Mutating a helical minibinder against an outer membrane protein

The target, an outer membrane protein or possibly one domain of it: MKKLFTILTLFISITAFSQDPFLQKSNLEAKKEAIKLTDRYNRELALSGDQILLFQQKVEEFLIRRQEIEAAGFTGKLKLDQLYKNQQEETADMQDILTHQQLQVYKQVKPEIQPLEIVKEKAKKDD

The starting 90-residue minibinder: SELEILLRVLGIIYESYIRRIAALKAELEELERELEEEKRRGNSARSRVRKLRIRREIREVDFELEVAKHRLSIFLKLAPIAIRIIAADD

Predicted complex (target, then binder):
């Protein structure tokens, strides 16, 4: 009975972890970061008033998705693949918000403004 | 018996994952069809906004699908071990 309870608790934890990531506090921080990033990008892109809100909302969307990827329990190459896919999808969506000239500049400055660097150190420590 | 209880719970969990994966795949197929239909309507400002919304929904469903598949793979690795541990007590 004791072993059975321990084993069942383990499997319940796996199921619950996949269904309810805790994001409420993180969403507020994502909104704040999206505002800061939009200001930084705007120095390079000269966004119009109509573009600023759409751009900021898109940045916020992908910051939240990054948090979901971090919370999902992916490790190693799978986590890196999900993070790179997230970044590529954000750039693809910007095609519908930015002009062609702005998009080219966006692609050039994005690695400097939003580098994809932190996952390697966490994966190392988990080893 | 404890083994019967374990197998019943593992079966419920497995079936839950299979049903969720199937539902997510069906939803993804529907969204992909919707996106293709929207691409055929041209490139108005309204159409671009709808495509952005549909792509966001596709990404949300695809992510849930990848998480569910990952969790199922972990479950399938751990379940035989749990069965062996409990069966050894019999």
């Amino acid at each position: 009975m004791k072993k059975l309870f321990t084993i069942l608790t383990l499997f319940i934890s796996i199921t619950a972890f996949s269904q309810d990531p805790f994001l409420q506090k993180s969403n507020l921080e994502a909104k704040k970061e999206a505002i800061k990033l939009t200001d930084r990008y705007n120095r390079e892109l000269a966004l119009s008033g109509d573009q600023i809100l759409l751009f900021q909302q898109k940045v916020e969307e992908f910051l939240i998705r990054r948090q979901e990827i971090e919370a999902a329990g992916f490790t190693g190459k799978l986590k890196l693949d999900q993070l790179y896919k997230n970044q590529q999808e954000e750039t693809a969506d910007m095609q519908d918000i930015l002009t062609h000239q702005q998009l080219q500049v966006y692609k050039q400055v994005k690695p400097e403004i939003q580098p994809l660097e932190i996952v390697k150190e966490k994966a190392k420590k988990d080893d | 018996s404890e083994l019967e209880i374990l197998l019943r719970v593992l079966g419920i969990i497995y079936e839950s994952y299979i049903r969720r994966i199937a539902a997510l795949k069906a939803e993804l197929e529907e969204l992909e069809r919707e996106l293709e239909e929207e691409k055929r309507r041209g490139n108005s400002a309204r159409s671009r906004v709808r495509k952005l919304r549909i792509r966001r929904e596709i990404r949300e469903v695809d992510f849930e699908l990848e998480v569910a598949k990952h969790r199922l793979s972990i479950f399938l690795k751990l379940a035989p071990i749990a069965i062996r541990i409990i069966a050894a007590d019999d």

The site had two parts. The target's greasy N-terminal helix (Leu4, Ile7, Leu8, Phe11) lay against the binder's first helix and the end of its second. The middle of that second helix crossed target Phe74 and a charged surface including Glu61, Arg65, Lys85, Glu89, Asp93 and Asp96. All structures and outcomes here were computed, and none was measured in the lab. Mutations were made in the binder, and each candidate was compared with the parent sequence, meaning the best design so far.

The first candidate changed glutamate 60, which only grazed target Arg65, to aspartate. Computed binding went up. Asp60 formed a salt bridge with Arg65, probably because the shorter side chain held the same charge in a better position. It became part of the parent sequence.

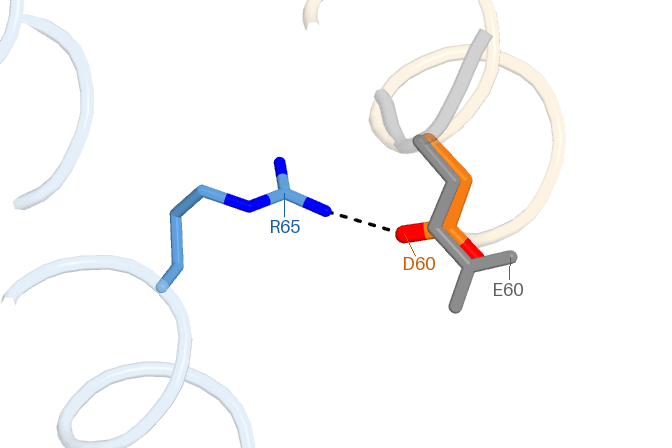
Glutamate 60 to aspartate beside target Arg65, with the old side chain in gray, the new one in orange and target residues in blue. The close-ups each come from a single predicted structure, whose polar contacts are dashed; the discussion ignores those that don't recur across predictions.

Arginine 71, which rested on target Phe17, was mutated to lysine. The modelled interaction was about as strong as before. Lys71 kept that contact and hydrogen-bonded to the backbone of target Ala16, so either long, positive residue seemed to fit. The parent sequence kept arginine.

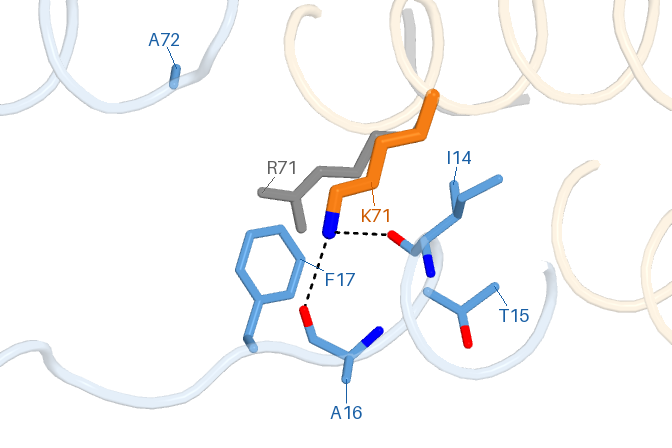
Arginine 71 to lysine near target Ala16 and Phe17.

Next came leucine 10 to methionine, at a position packed against target Phe11. The predicted effect was neutral, and leucine stayed. Methionine covered the same ring, as one might expect of a similarly sized hydrophobe.

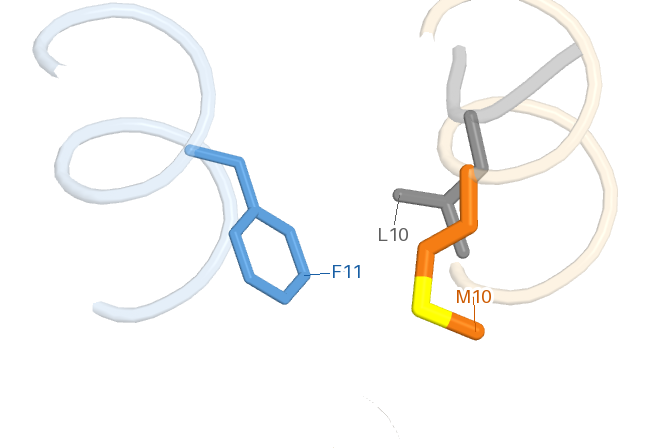
Leucine 10 to methionine beside target Phe11.

Glutamate 2 hydrogen-bonded to the backbone of target Met1 and leaned on Leu4. Mutating it to proline left computed binding level, and the parent sequence stood. Pro2 lost the hydrogen bond and hardly reached Leu4, suggesting that those contacts mattered little. Proline is also usually tolerated at the start of a helix.

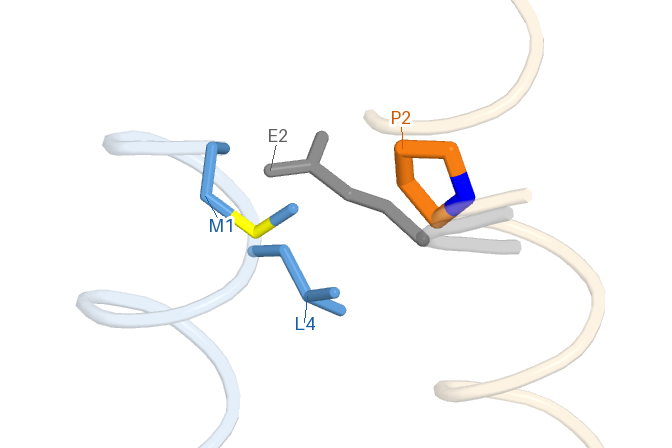
Glutamate 2 to proline near target Met1 and Leu4.

Another candidate changed arginine 59 to methionine. The arginine formed salt bridges with target Glu61 and Asp93, packed against Phe62 and Glu89, made a backbone hydrogen bond to Arg65, and sat near the like charge of Lys58. The modelled interaction got weaker, so the mutation was dropped. Met59 kept only the Phe62 contact and the backbone bond, although binder Arg56 picked up a bridge to Glu61 and binder Leu52 reached Lys58. A nonpolar side chain was probably a poor match for so many charged neighbors.

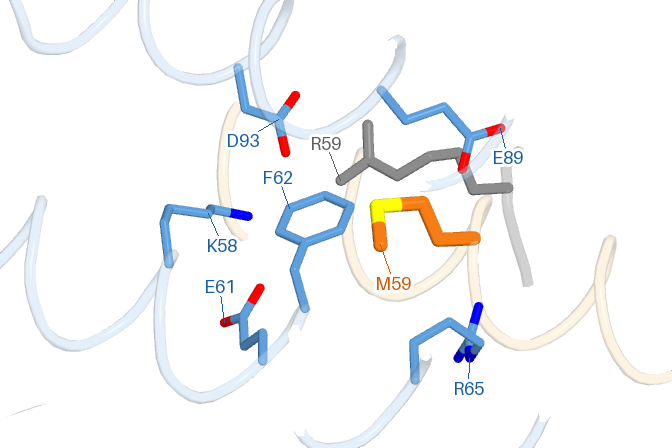
Arginine 59 to methionine among target Lys58, Glu61, Phe62, Arg65, Glu89 and Asp93.

Arginine 59, with that same network of contacts, was then changed to valine. This candidate was far less likely to bind, by the model, and was discarded. No reliable bound structure emerged, so there were no contacts to inspect. Valine offers nothing to charged groups and its branched shape is awkward in helices, either of which could have contributed.

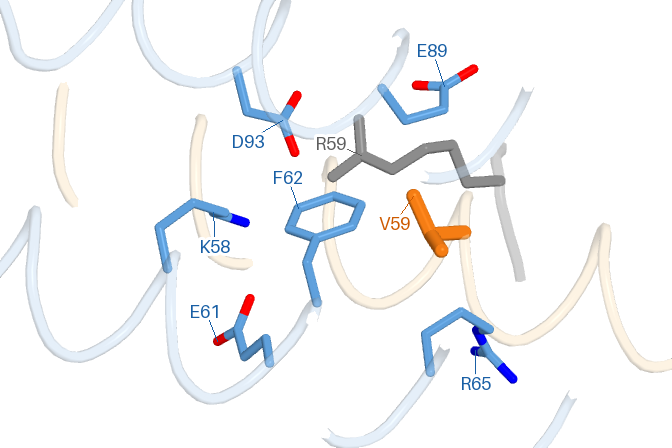
Arginine 59 to valine with target Glu61, Arg65, Glu89 and Asp93.

Glutamate 66, which only brushed target Phe74 and Gln82, was mutated to proline. Computed binding fell steeply, and the mutation was rejected. The model could not place the binder with any certainty. With so little direct contact to lose, the likely cause was proline disrupting the middle of the second helix.

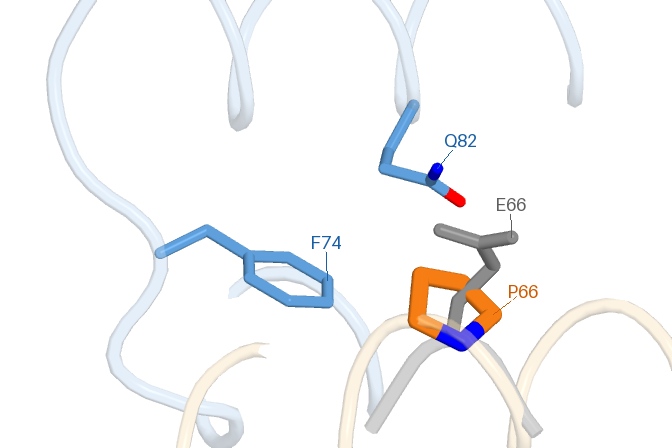
Glutamate 66 to proline near target Phe74 and Gln82.

Glutamate 2, the partner of target Met1 and Leu4, was next shortened to aspartate. In silico it matched the parent sequence, which was retained. Asp2 preserved both contacts, so side-chain length seemed unimportant here.

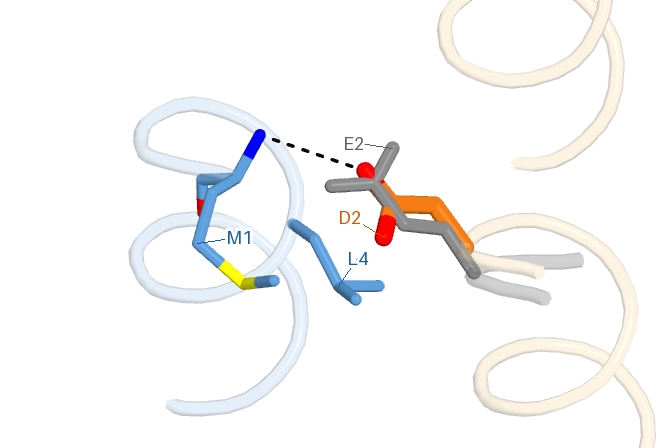
Glutamate 2 to aspartate beside target Met1 and Leu4.

One candidate paired glutamate 2 to alanine with leucine 6 to methionine. Both original residues touched target Leu4, and the glutamate also bonded to Met1. Predicted binding hardly moved, and neither mutation was kept. Ala2 gave up the hydrogen bond and most of its packing, while Met6 spread across target Leu4, Ile7 and Leu8. The two may have offset each other, though position 2 had already looked permissive.

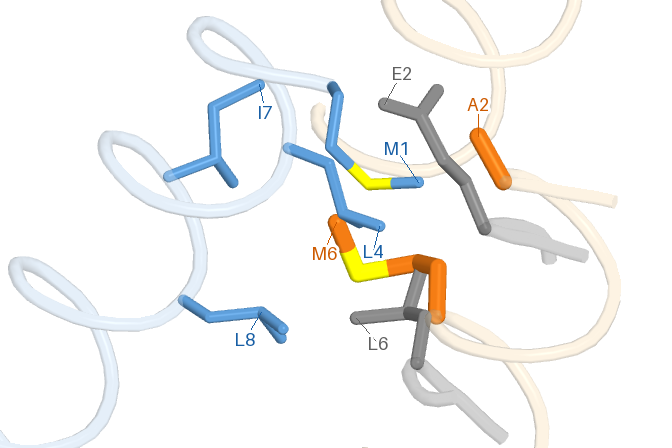
Leucine 6 to methionine and glutamate 2 to alanine, with target Met1, Leu4, Ile7 and Leu8.

Lysine 51 to arginine was then combined with arginine 56 to lysine. Lys51 had no consistent target contact, and Arg56 lay against target Glu61. The pair outperformed the parent sequence in silico, and both were carried forward. Arg51 formed a salt bridge with target Asp96, Lys56 stayed on Glu61, and binder Leu52 gained contact with target Lys58. Arginine's longer reach toward Asp96 was a plausible explanation, but neither mutation was tested alone.

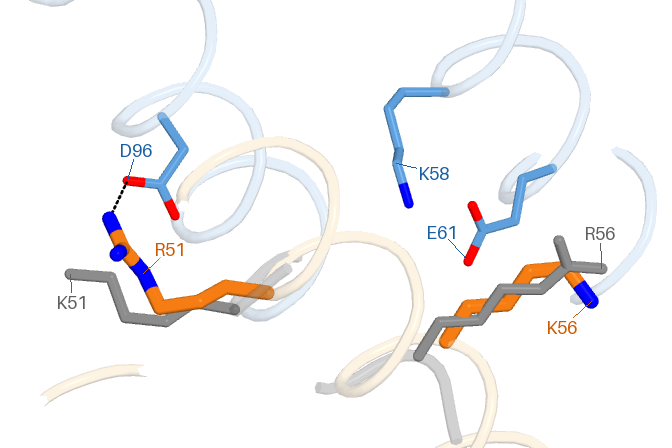
Arginine 56 to lysine and lysine 51 to arginine, with target Lys58, Glu61 and Asp96.

The following candidate took arginine 59 to leucine and aspartate 60 to leucine. The arginine bridged to target Glu61 and Asp93, and the aspartate to Arg65. The predicted effect was strongly negative, so the pair was abandoned. Leu59 packed against target Phe62, Arg65 and Glu89 and kept the backbone bond, but Leu60 scarcely met Arg65, and binder Phe63 lost its contact there. Putting two hydrophobes into a charged patch probably did the damage, though their shares could not be separated.

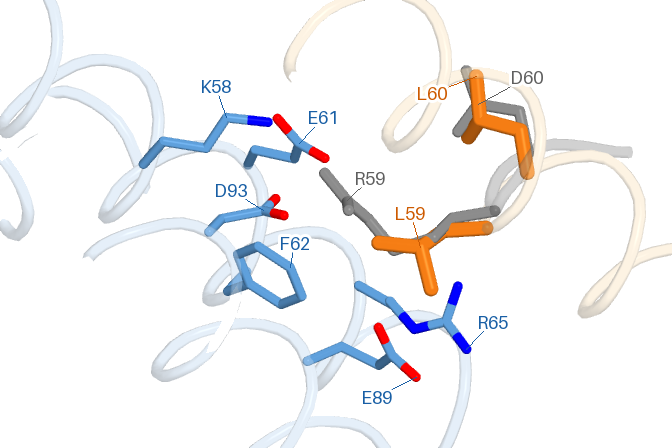
Arginine 59 and aspartate 60 to leucines, with target Glu61, Phe62, Arg65, Glu89 and Asp93.

Leucine 52 to proline came together with aspartate 89 to glutamate. Leu52 nestled against target Lys58, Asp93, Asp96 and Ile97, while Asp89 paired with target Lys3. The modelled interaction got much weaker, and both were dropped. Glu89 kept its salt bridge, and binder Ile13 gained contact with target Thr15, but Pro52 made no lasting contact and binder Arg55 lost its bridge to Asp93. Helix distortion by proline was the likelier cause, although it was not isolated.

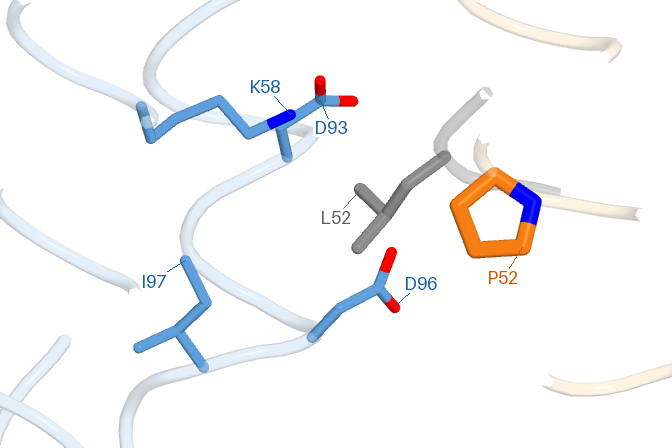
Leucine 52 to proline near target Lys58, Asp93, Asp96 and Ile97.

Glutamate 64, which had no persistent target contact, was mutated to alanine. Computed binding held steady, and the parent sequence was unchanged. Ala64 also stayed clear of the target, consistent with a position outside the interface. Binder Asp89 lost its packing on target Lys3 at no apparent cost.

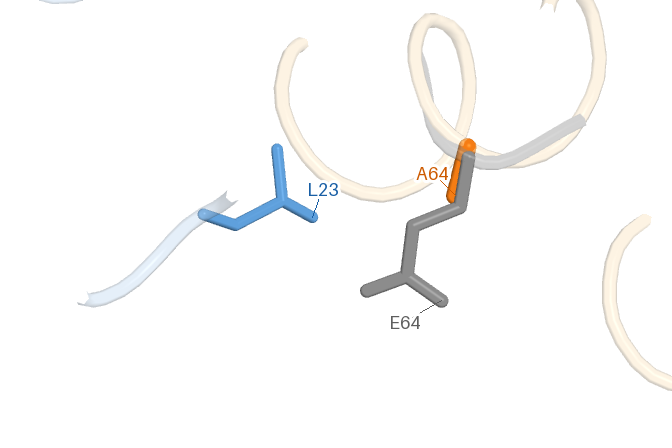
Glutamate 64 to alanine, shown with target Leu23.

Isoleucine 13, in marginal contact with target Phe11 and Thr15, was changed to phenylalanine. By the model, this was about as likely to bind as the parent sequence, so it was not adopted. The ring packed against target Phe11, Ile12 and Thr15, while binder Asp89 again lost packing on Lys3. The contacts did not explain why the added coverage brought no gain.

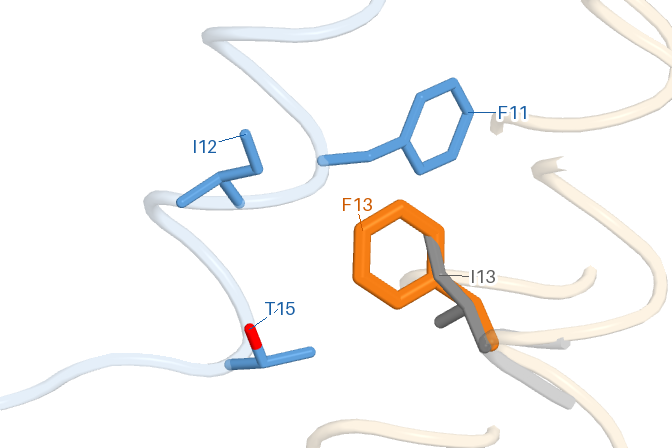
Isoleucine 13 to phenylalanine beside target Phe11, Ile12 and Thr15.

Valine 9 to tryptophan was tried with isoleucine 74 to tyrosine. Val9 sat on target Leu8, and Ile74 skimmed target Ile14. There was no clear predicted effect, and neither was retained. Trp9 still contacted only Leu8 and Tyr74 had no regular partner, so the larger rings apparently found little more to cover.

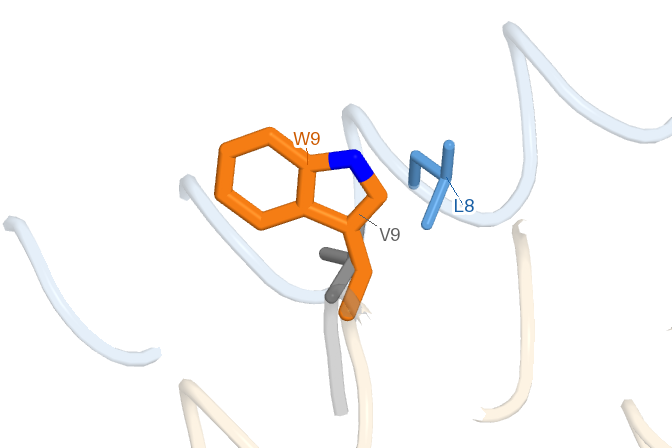
Valine 9 to tryptophan beside target Leu8.

Arginine 59, still bridging target Glu61 and Asp93 near Lys58, was mutated to serine. The modelled interaction got stronger, and Ser59 joined the parent sequence. It kept the backbone bond to target Arg65 and made hydrogen bonds to Arg65 and Glu89, while binder Leu52 lost contact with Lys58. Arginine's salt bridges were thus dispensable, at least with Arg51 and Lys56 present. Unlike methionine, valine or leucine, serine could offer these charged neighbors a polar partner, and it may also have relieved repulsion from Lys58.

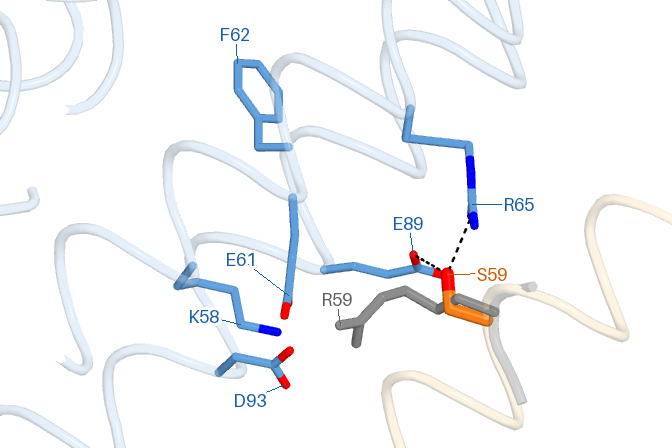
Arginine 59 to serine among target Lys58, Glu61, Arg65, Glu89 and Asp93.

Valine 67 to methionine was combined with isoleucine 86 to lysine. Val67 contacted target Phe74, and Ile86 lay against target Lys3, Leu4 and Ile7. Computed binding was essentially unchanged, and neither was carried forward. Met67 reached target Ala72 as well as Phe74, whereas Lys86 disengaged and binder Ala82 and Ile85 lost contact with Ile7. A gain may have masked a loss, or both may have been minor.

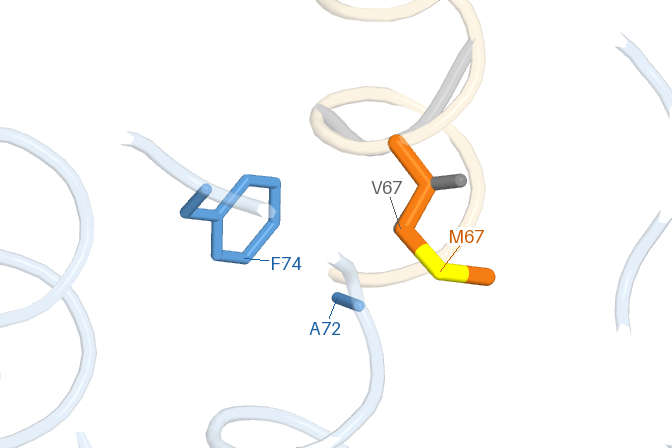
Valine 67 to methionine near target Ala72 and Phe74.

The best design overall had this sequence: SELEILLRVLGIIYESYIRRIAALKAELEELERELEEEKRRGNSARSRVRRLRIRKEISDVDFELEVAKHRLSIFLKLAPIAIRIIAADD

It carried lysine 51 to arginine, arginine 56 to lysine, arginine 59 to serine and glutamate 60 to aspartate. It far outperformed the starting design in silico, with a confidently modelled interface.

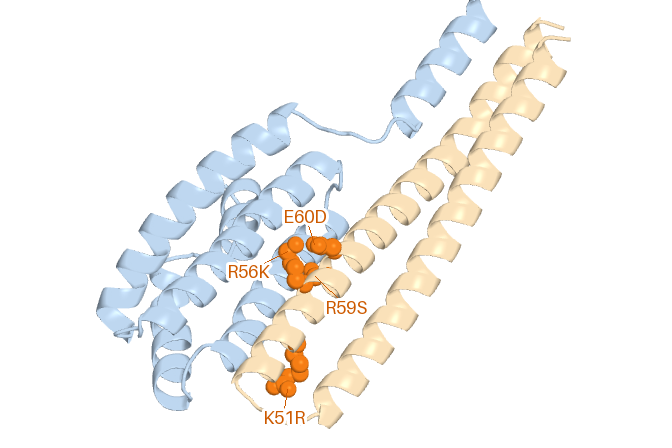
The final complex, with the target in pale blue, the binder in pale orange and side chains that differ from the start as orange spheres.

For this target, the predictions favored careful polar matching along the binder's second helix. That meant arginines at 51 and 55 facing target Asp96 and Asp93, Lys56 beside Glu61, a small hydrogen-bonding residue at 59 for Arg65 and Glu89, and aspartates at 60 and 62 for Arg65 and Lys85. Hydrophobic residues carried the rest: Leu52 on target Ile97, Phe63, Val67 and the ring of His70 around target Phe74, and positions 5, 6, 9, 10, 75, 78, 82, 85 and 86 along the target's N-terminal helix. Several of these contacts were never varied, so their individual worth remained uncertain. Binder positions 2 and 64 looked tolerant, and bulkier hydrophobes brought no predicted gain. The model argued against nonpolar side chains at 59, alone or together with 60, and against proline within the second helix.